The target is a CheC domain protein from Bacillota.

Target sequence: MRAEYIRPFLAAAVEVLKTDFGVDRVERGELRIETSYYTTQEVTAIIGMTGEIEGTAMFGTNKTTARRMVEAVTGTLPPVFDELAESAFAEFGNVVCGRASMLFEQQGWQCTISPPTVVIGRGAIISNGGIQRLVVPLETPLGEVQLAVALRPAGQPARA

Starting minibinder sequence: RRRIPFDKEAEYRAGDFSLSISFDKDGNPVASLNLLGNPIEITVPPGSPVESIYPLYPDEDDEELR

Every structure and binding outcome described here is computed from models of the complex rather than measured.

Modelling the binder mutation Ser52Phe suggests better binding to the target. Serine contributes only a backbone hydrogen bond with target Ile120. Phenylalanine keeps that strand pairing and also packs against target Glu86 and Ile120, so the gain plausibly comes from covering more surface beside an existing hydrogen bond. This mutant becomes the working design.

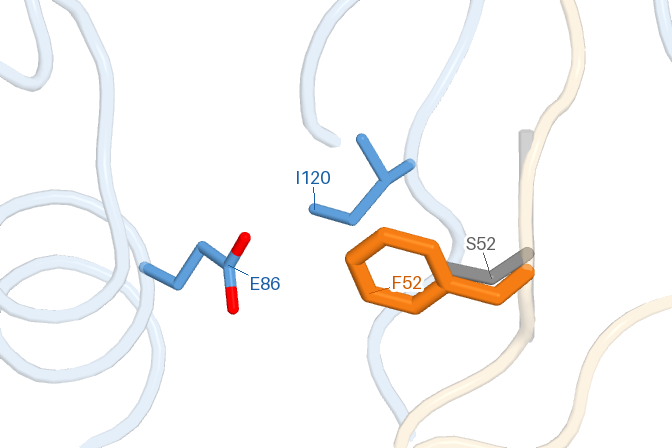
Ser52Phe beside target Glu86 and Ile120, with the old side chain in gray, the new one in orange and target residues in blue. Each close-up shows one of several predicted models, with close polar atoms joined by dashes; the text follows the consensus of the predictions, so the two can differ.

Judged against the working design, the Leu36Ala mutant's predicted hold on the target is looser. From its loop, leucine reaches target Met49, Thr50, Thr112, Ile113 and Ser114. Alanine stays against the first two, adding a contact with target Gly48 and a hydrogen bond to Thr50, but loses the other three. A methyl group seems too short to bridge both segments, and leucine is retained.

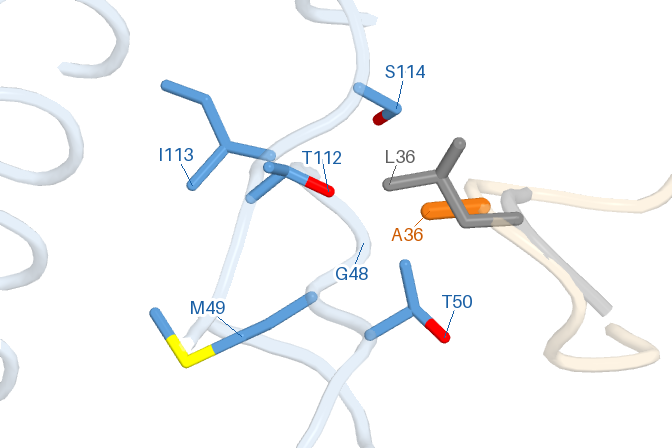
Leu36Ala with target Gly48 to Thr50 and Thr112 to Ser114.

The modelled interaction between the target and the Ile53Val mutant suffers. Isoleucine, on the same binder strand as Phe52, rests against target Thr117 and Val119. Valine, one carbon smaller, gives up both contacts and makes a backbone hydrogen bond with target Val118. That bond apparently does not repay the lost packing, and the mutation is dropped.

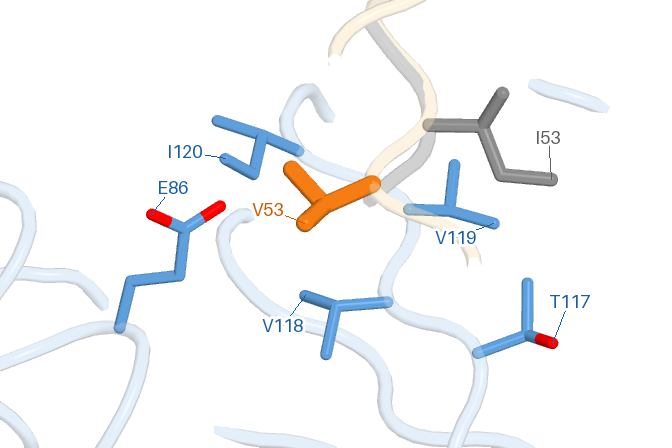
Ile53Val with target Glu86 and Thr117 to Ile120.

For Arg3Glu, the predicted consequence is that binding worsens. The loop arginine forms salt bridges with target Glu83 and Glu86, whereas glutamate finds no lasting partner, as expected of an acid facing an acidic patch. Binder Arg1 picks up contacts with both target glutamates, seemingly without making up the difference. Arg3 stays.

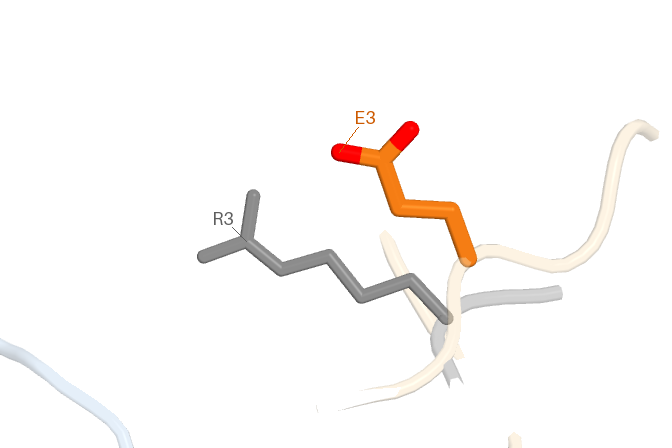
Arg3Glu, with the old binder laid onto the new pose and no target residue near enough to draw.

When Tyr54Leu is applied, predicted binding should persist about unchanged. Tyrosine lies against target Val118 and pairs with its backbone, while leucine only grazes target Thr117. However, neighbouring binder Ile53 now makes a backbone bond to target Val118, which may explain why this strand tolerates the change. With no clear gain, the working design keeps tyrosine.

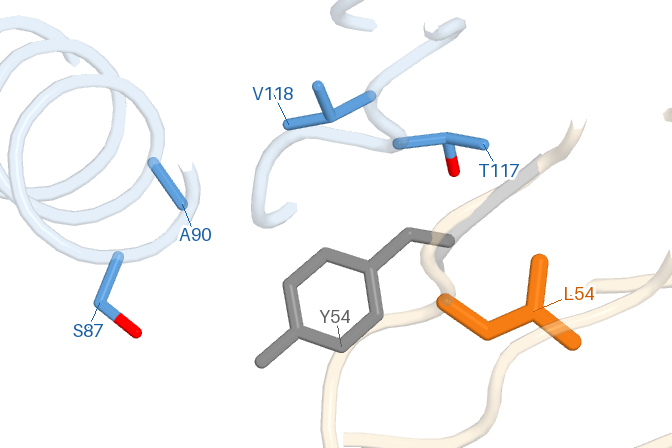
Tyr54Leu among target Ser87, Ala90, Thr117 and Val118.

After Phe52Asp, the binder is expected to show a loss in affinity relative to the working design. Aspartate preserves both the backbone bond and the packing with target Ile120, but no longer touches target Glu86. A small, negatively charged side chain is probably a poorer neighbour for that glutamate than a broad, neutral ring. Phe52 is kept.

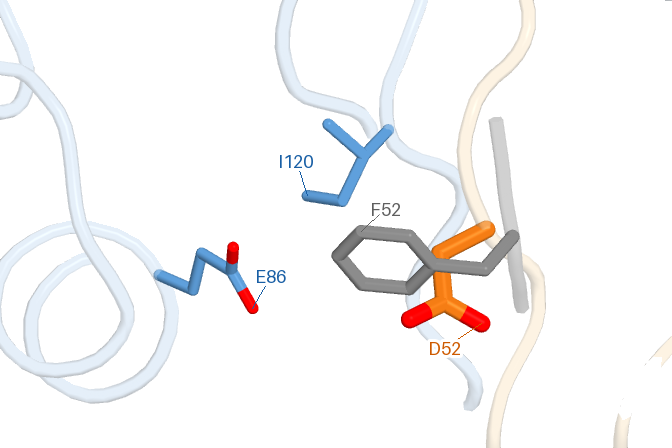
Phe52Asp beside target Glu86 and Ile120.

Modelling Ile42Trp suggests much poorer binding. Isoleucine sits against target Ile126, between binder Glu41 and Thr43, which pair with the backbone of target Ser127 and Ile125. The mutant cannot be placed on the target with confidence, so its contacts are unknown. One possibility is that the bulky indole does not fit where the two strands run so close together. The mutation is discarded.

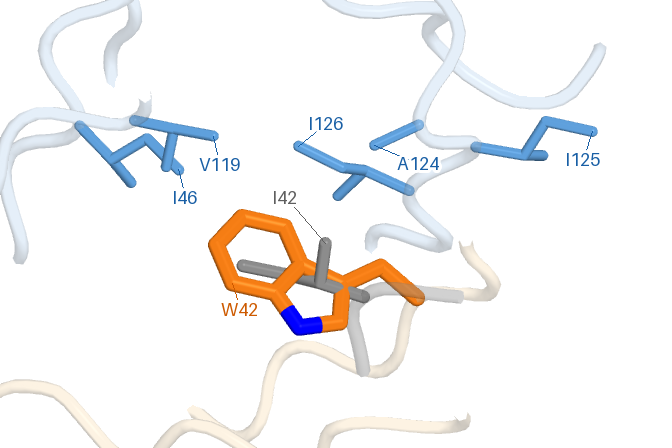
Ile42Trp with target Ile46, Val119 and Ala124 to Ile126.

Compared with the working design, the Asn38Tyr mutant has a far looser predicted hold. From its strand, asparagine hydrogen-bonds to the backbone of target Met49 and Gly55. Tyrosine lies along target Glu54, Gly55 and Thr56 but makes neither bond. This site appears to need a compact amide that can satisfy backbone polar groups, a role that added ring surface does not fill. Asn38 remains.

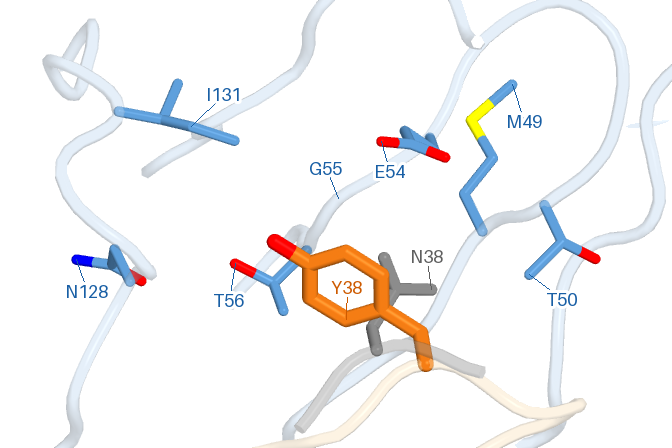
Asn38Tyr with target Met49, Thr50 and Glu54 to Thr56.

The computed interaction of the Leu33His mutant with the target suffers greatly. Leucine, a strand residue, touches target Thr117, and histidine keeps that contact while adding a hydrogen bond to it, so the local contacts do not explain the loss. A polar ring may be costly to bury here, or may shift the binder, since its Arg3 loses target Glu83 and its Leu35 loses target Ile47. Leucine is retained.

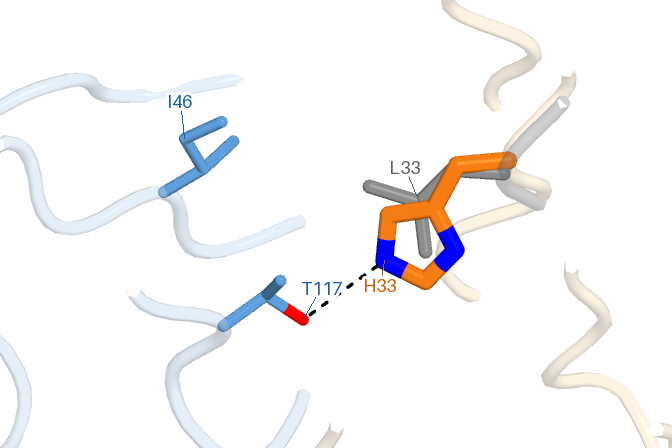
Leu33His next to target Ile46 and Thr117.

In the case of Ser48Tyr, predicted binding worsens. The loop serine hydrogen-bonds to the backbone of target Arg122, and tyrosine exchanges this for packing against target Gly123. No other contact changes, which suggests that the short polar link is worth more than the ring's packing. Serine stays.

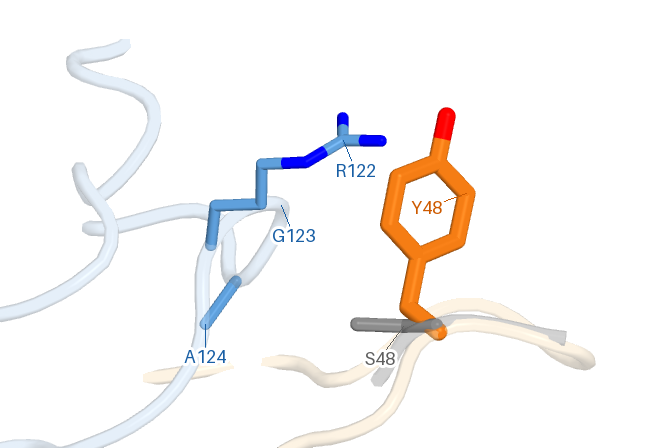
Ser48Tyr near target Arg122, Gly123 and Ala124.

When Val50Ala is applied, modelled binding should strengthen. Valine touches target Gly121 and Ala124, and alanine keeps only the first. Nearby, binder Pro45 moves its contact from target Gly123 to Ile125 and binder Ser48 meets Gly123; binder Phe6 also reaches target Val119. The smaller side chain may let the loop settle more favorably, despite a lost salt bridge between binder Glu51 and target Lys63. The working design now carries Val50Ala along with Ser52Phe.

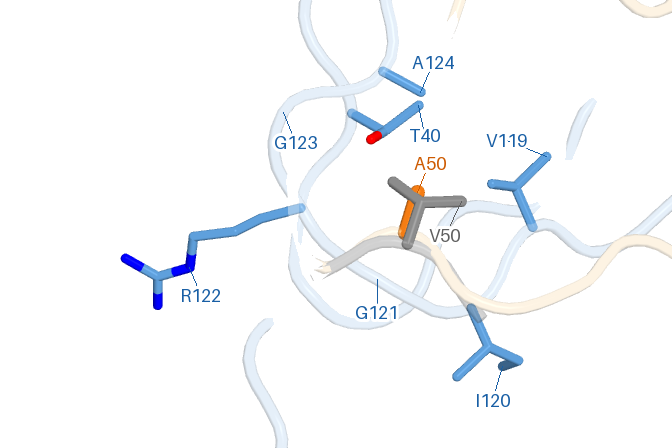
Val50Ala with target Thr40 and Val119 to Ala124.

After Ile53Val is made in this new background, the binder is predicted to lose affinity. Where isoleucine packs against target Thr117 and Val119, valine only brushes those residues and Val118. The shorter side chain again seems to lack the necessary reach, and it is not adopted.

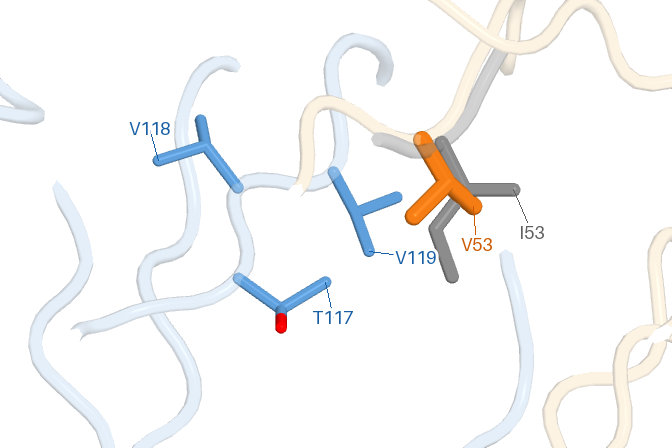
Ile53Val alongside target Thr117, Val118 and Val119.

Modelling Leu35Val suggests essentially unchanged binding. Leucine extends from its strand across target Ile46, Ile47 and Gly48, whereas valine touches only Gly48, and binder Leu33 also loses target Thr117. The contacts do not explain why this thinner packing is tolerated. The working design keeps leucine.

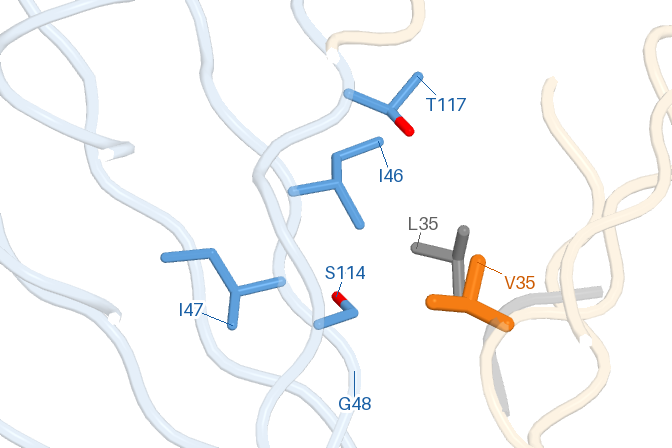
Leu35Val with target Ile46 to Gly48, Ser114 and Thr117.

Set against the working design, the Ile53Lys mutant's computed hold is far looser. Lysine leaves target Thr117 and Val119 for Glu86 and Ile120, forming a salt bridge with Glu86 and a backbone bond with target Val118. Meanwhile, binder Arg3 loses its salt bridges to target Glu83 and Glu86. The new charge pair thus appears to cost both nonpolar packing and existing charge pairs, and the mutant is set aside.

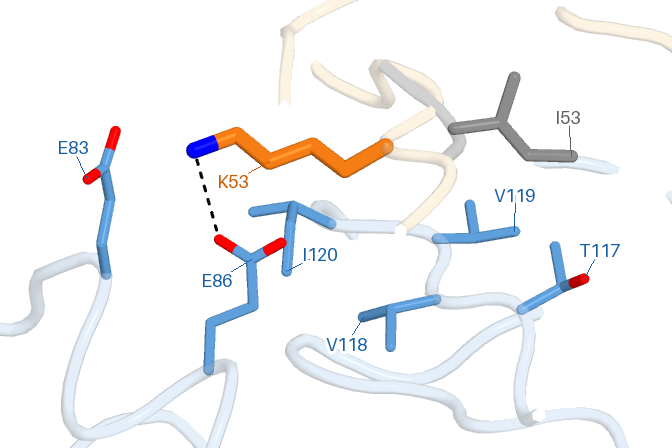
Ile53Lys with target Glu83, Glu86 and Thr117 to Ile120.

The predicted interaction between the target and the Arg2Val mutant benefits. Neither side chain makes a persistent target contact from this loop position. Elsewhere, binder Tyr57 gains packing against target Glu91, while binder Leu56 loses target Asn94. The effect is presumably indirect, and these shifts do not establish its cause. Arg2Val joins the working design.

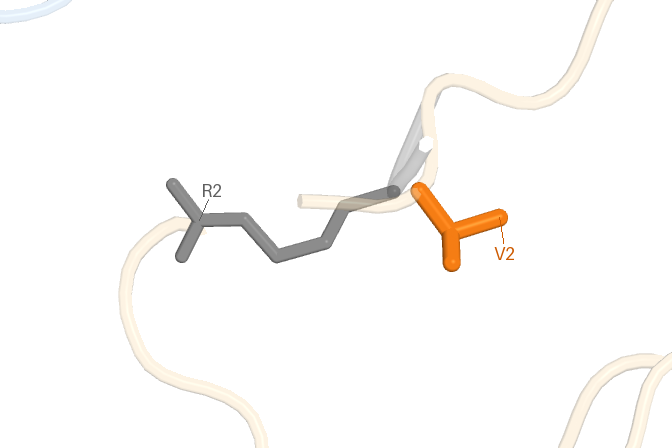
Arg2Val, with no target residue close enough to be shown.

For Phe17Val, the modelled result is that binding worsens sharply. Phenylalanine reaches from its strand to target Thr117, while valine only skims Thr117 and Ser114. Hydrogen bonds from binder Tyr54 and Tyr57 to target Glu86 and Glu91, respectively, also disappear. The ring may both fill space at the interface and support the binder's own fold, and it is kept.

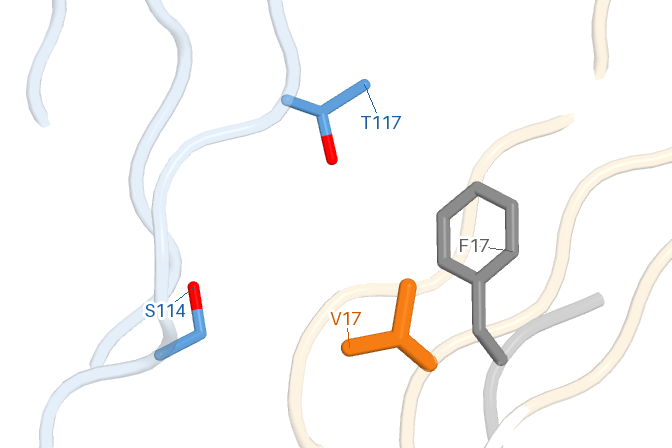
Phe17Val near target Ser114 and Thr117.

When Ile53Val is applied to the design carrying Arg2Val, predicted binding should weaken greatly. Valine again trades packing against target Thr117 and Val119 for a backbone bond with Val118. Binder Phe52 takes up both vacated contacts, but binder Phe6, Leu33 and Leu35 lose target Val119, Thr117 and Ile47, respectively. Isoleucine may therefore help to seat the surrounding residues as well, and it stays.

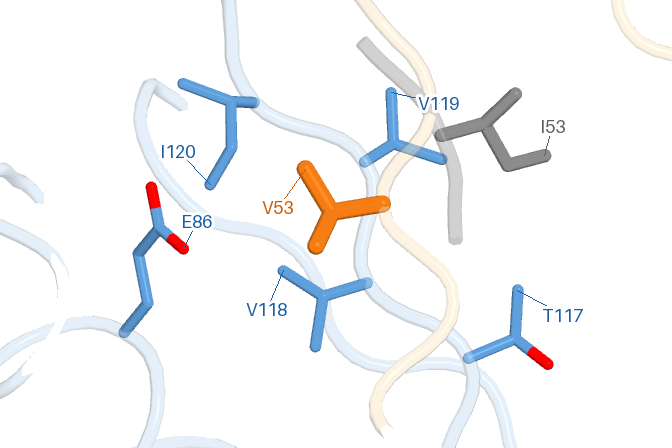
Ile53Val with target Glu86, Thr117, Val118, Val119 and Ile120.

The best design overall combines Arg2Val, Val50Ala and Ser52Phe. It is predicted to bind far better than the starting minibinder, and its interface is modelled with confidence.

Final sequence: RVRIPFDKEAEYRAGDFSLSISFDKDGNPVASLNLLGNPIEITVPPGSPAEFIYPLYPDEDDEELR

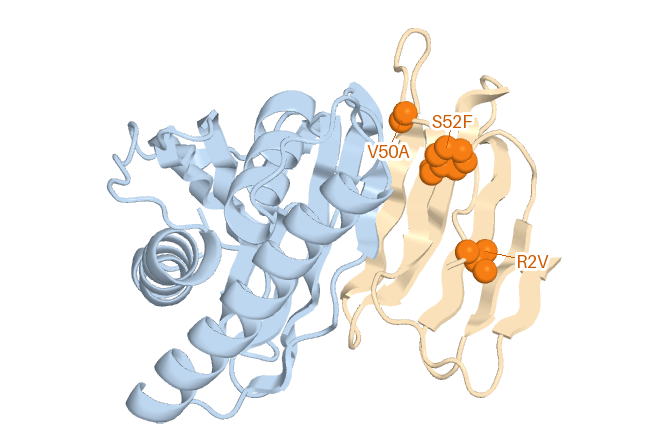
The whole final complex, with the target in pale blue, the binder in pale orange and the side chains changed by Arg2Val, Val50Ala and Ser52Phe as orange spheres.

The predictions favor a binder that pairs its backbone with two stretches of the target: binder Glu41 and Thr43 with target Ser127 and Ile125, and binder Glu51, Phe52, Tyr54 and Leu56 with target Ile120, Val118 and Pro116. Around this framework they favor nonpolar side chains of well-matched size. Binder Phe17, Leu33 and Ile53 gather on target Thr117, binder Leu36 spans the segments around target Thr50 and Ile113, binder Ile42 meets target Ile126, and binder Phe52 covers target Ile120. The preferred polar residues are binder Asn38 and Ser48, which bond to the target's backbone, and binder Arg3, which faces target Glu83 and Glu86. Alanine is preferred to valine at binder position 50, and valine to arginine at position 2, although the latter preference is unexplained.

Within the binder, the models tolerate valine at position 35 and leucine at 54. They disfavor shortening the side chains at 17, 36 and 53, placing large aromatic rings at 38, 42 and 48, and introducing an acid at 3 or 52. They also disfavor histidine at 33 and lysine at 53, where a new hydrogen bond or salt bridge comes with much weaker predicted binding.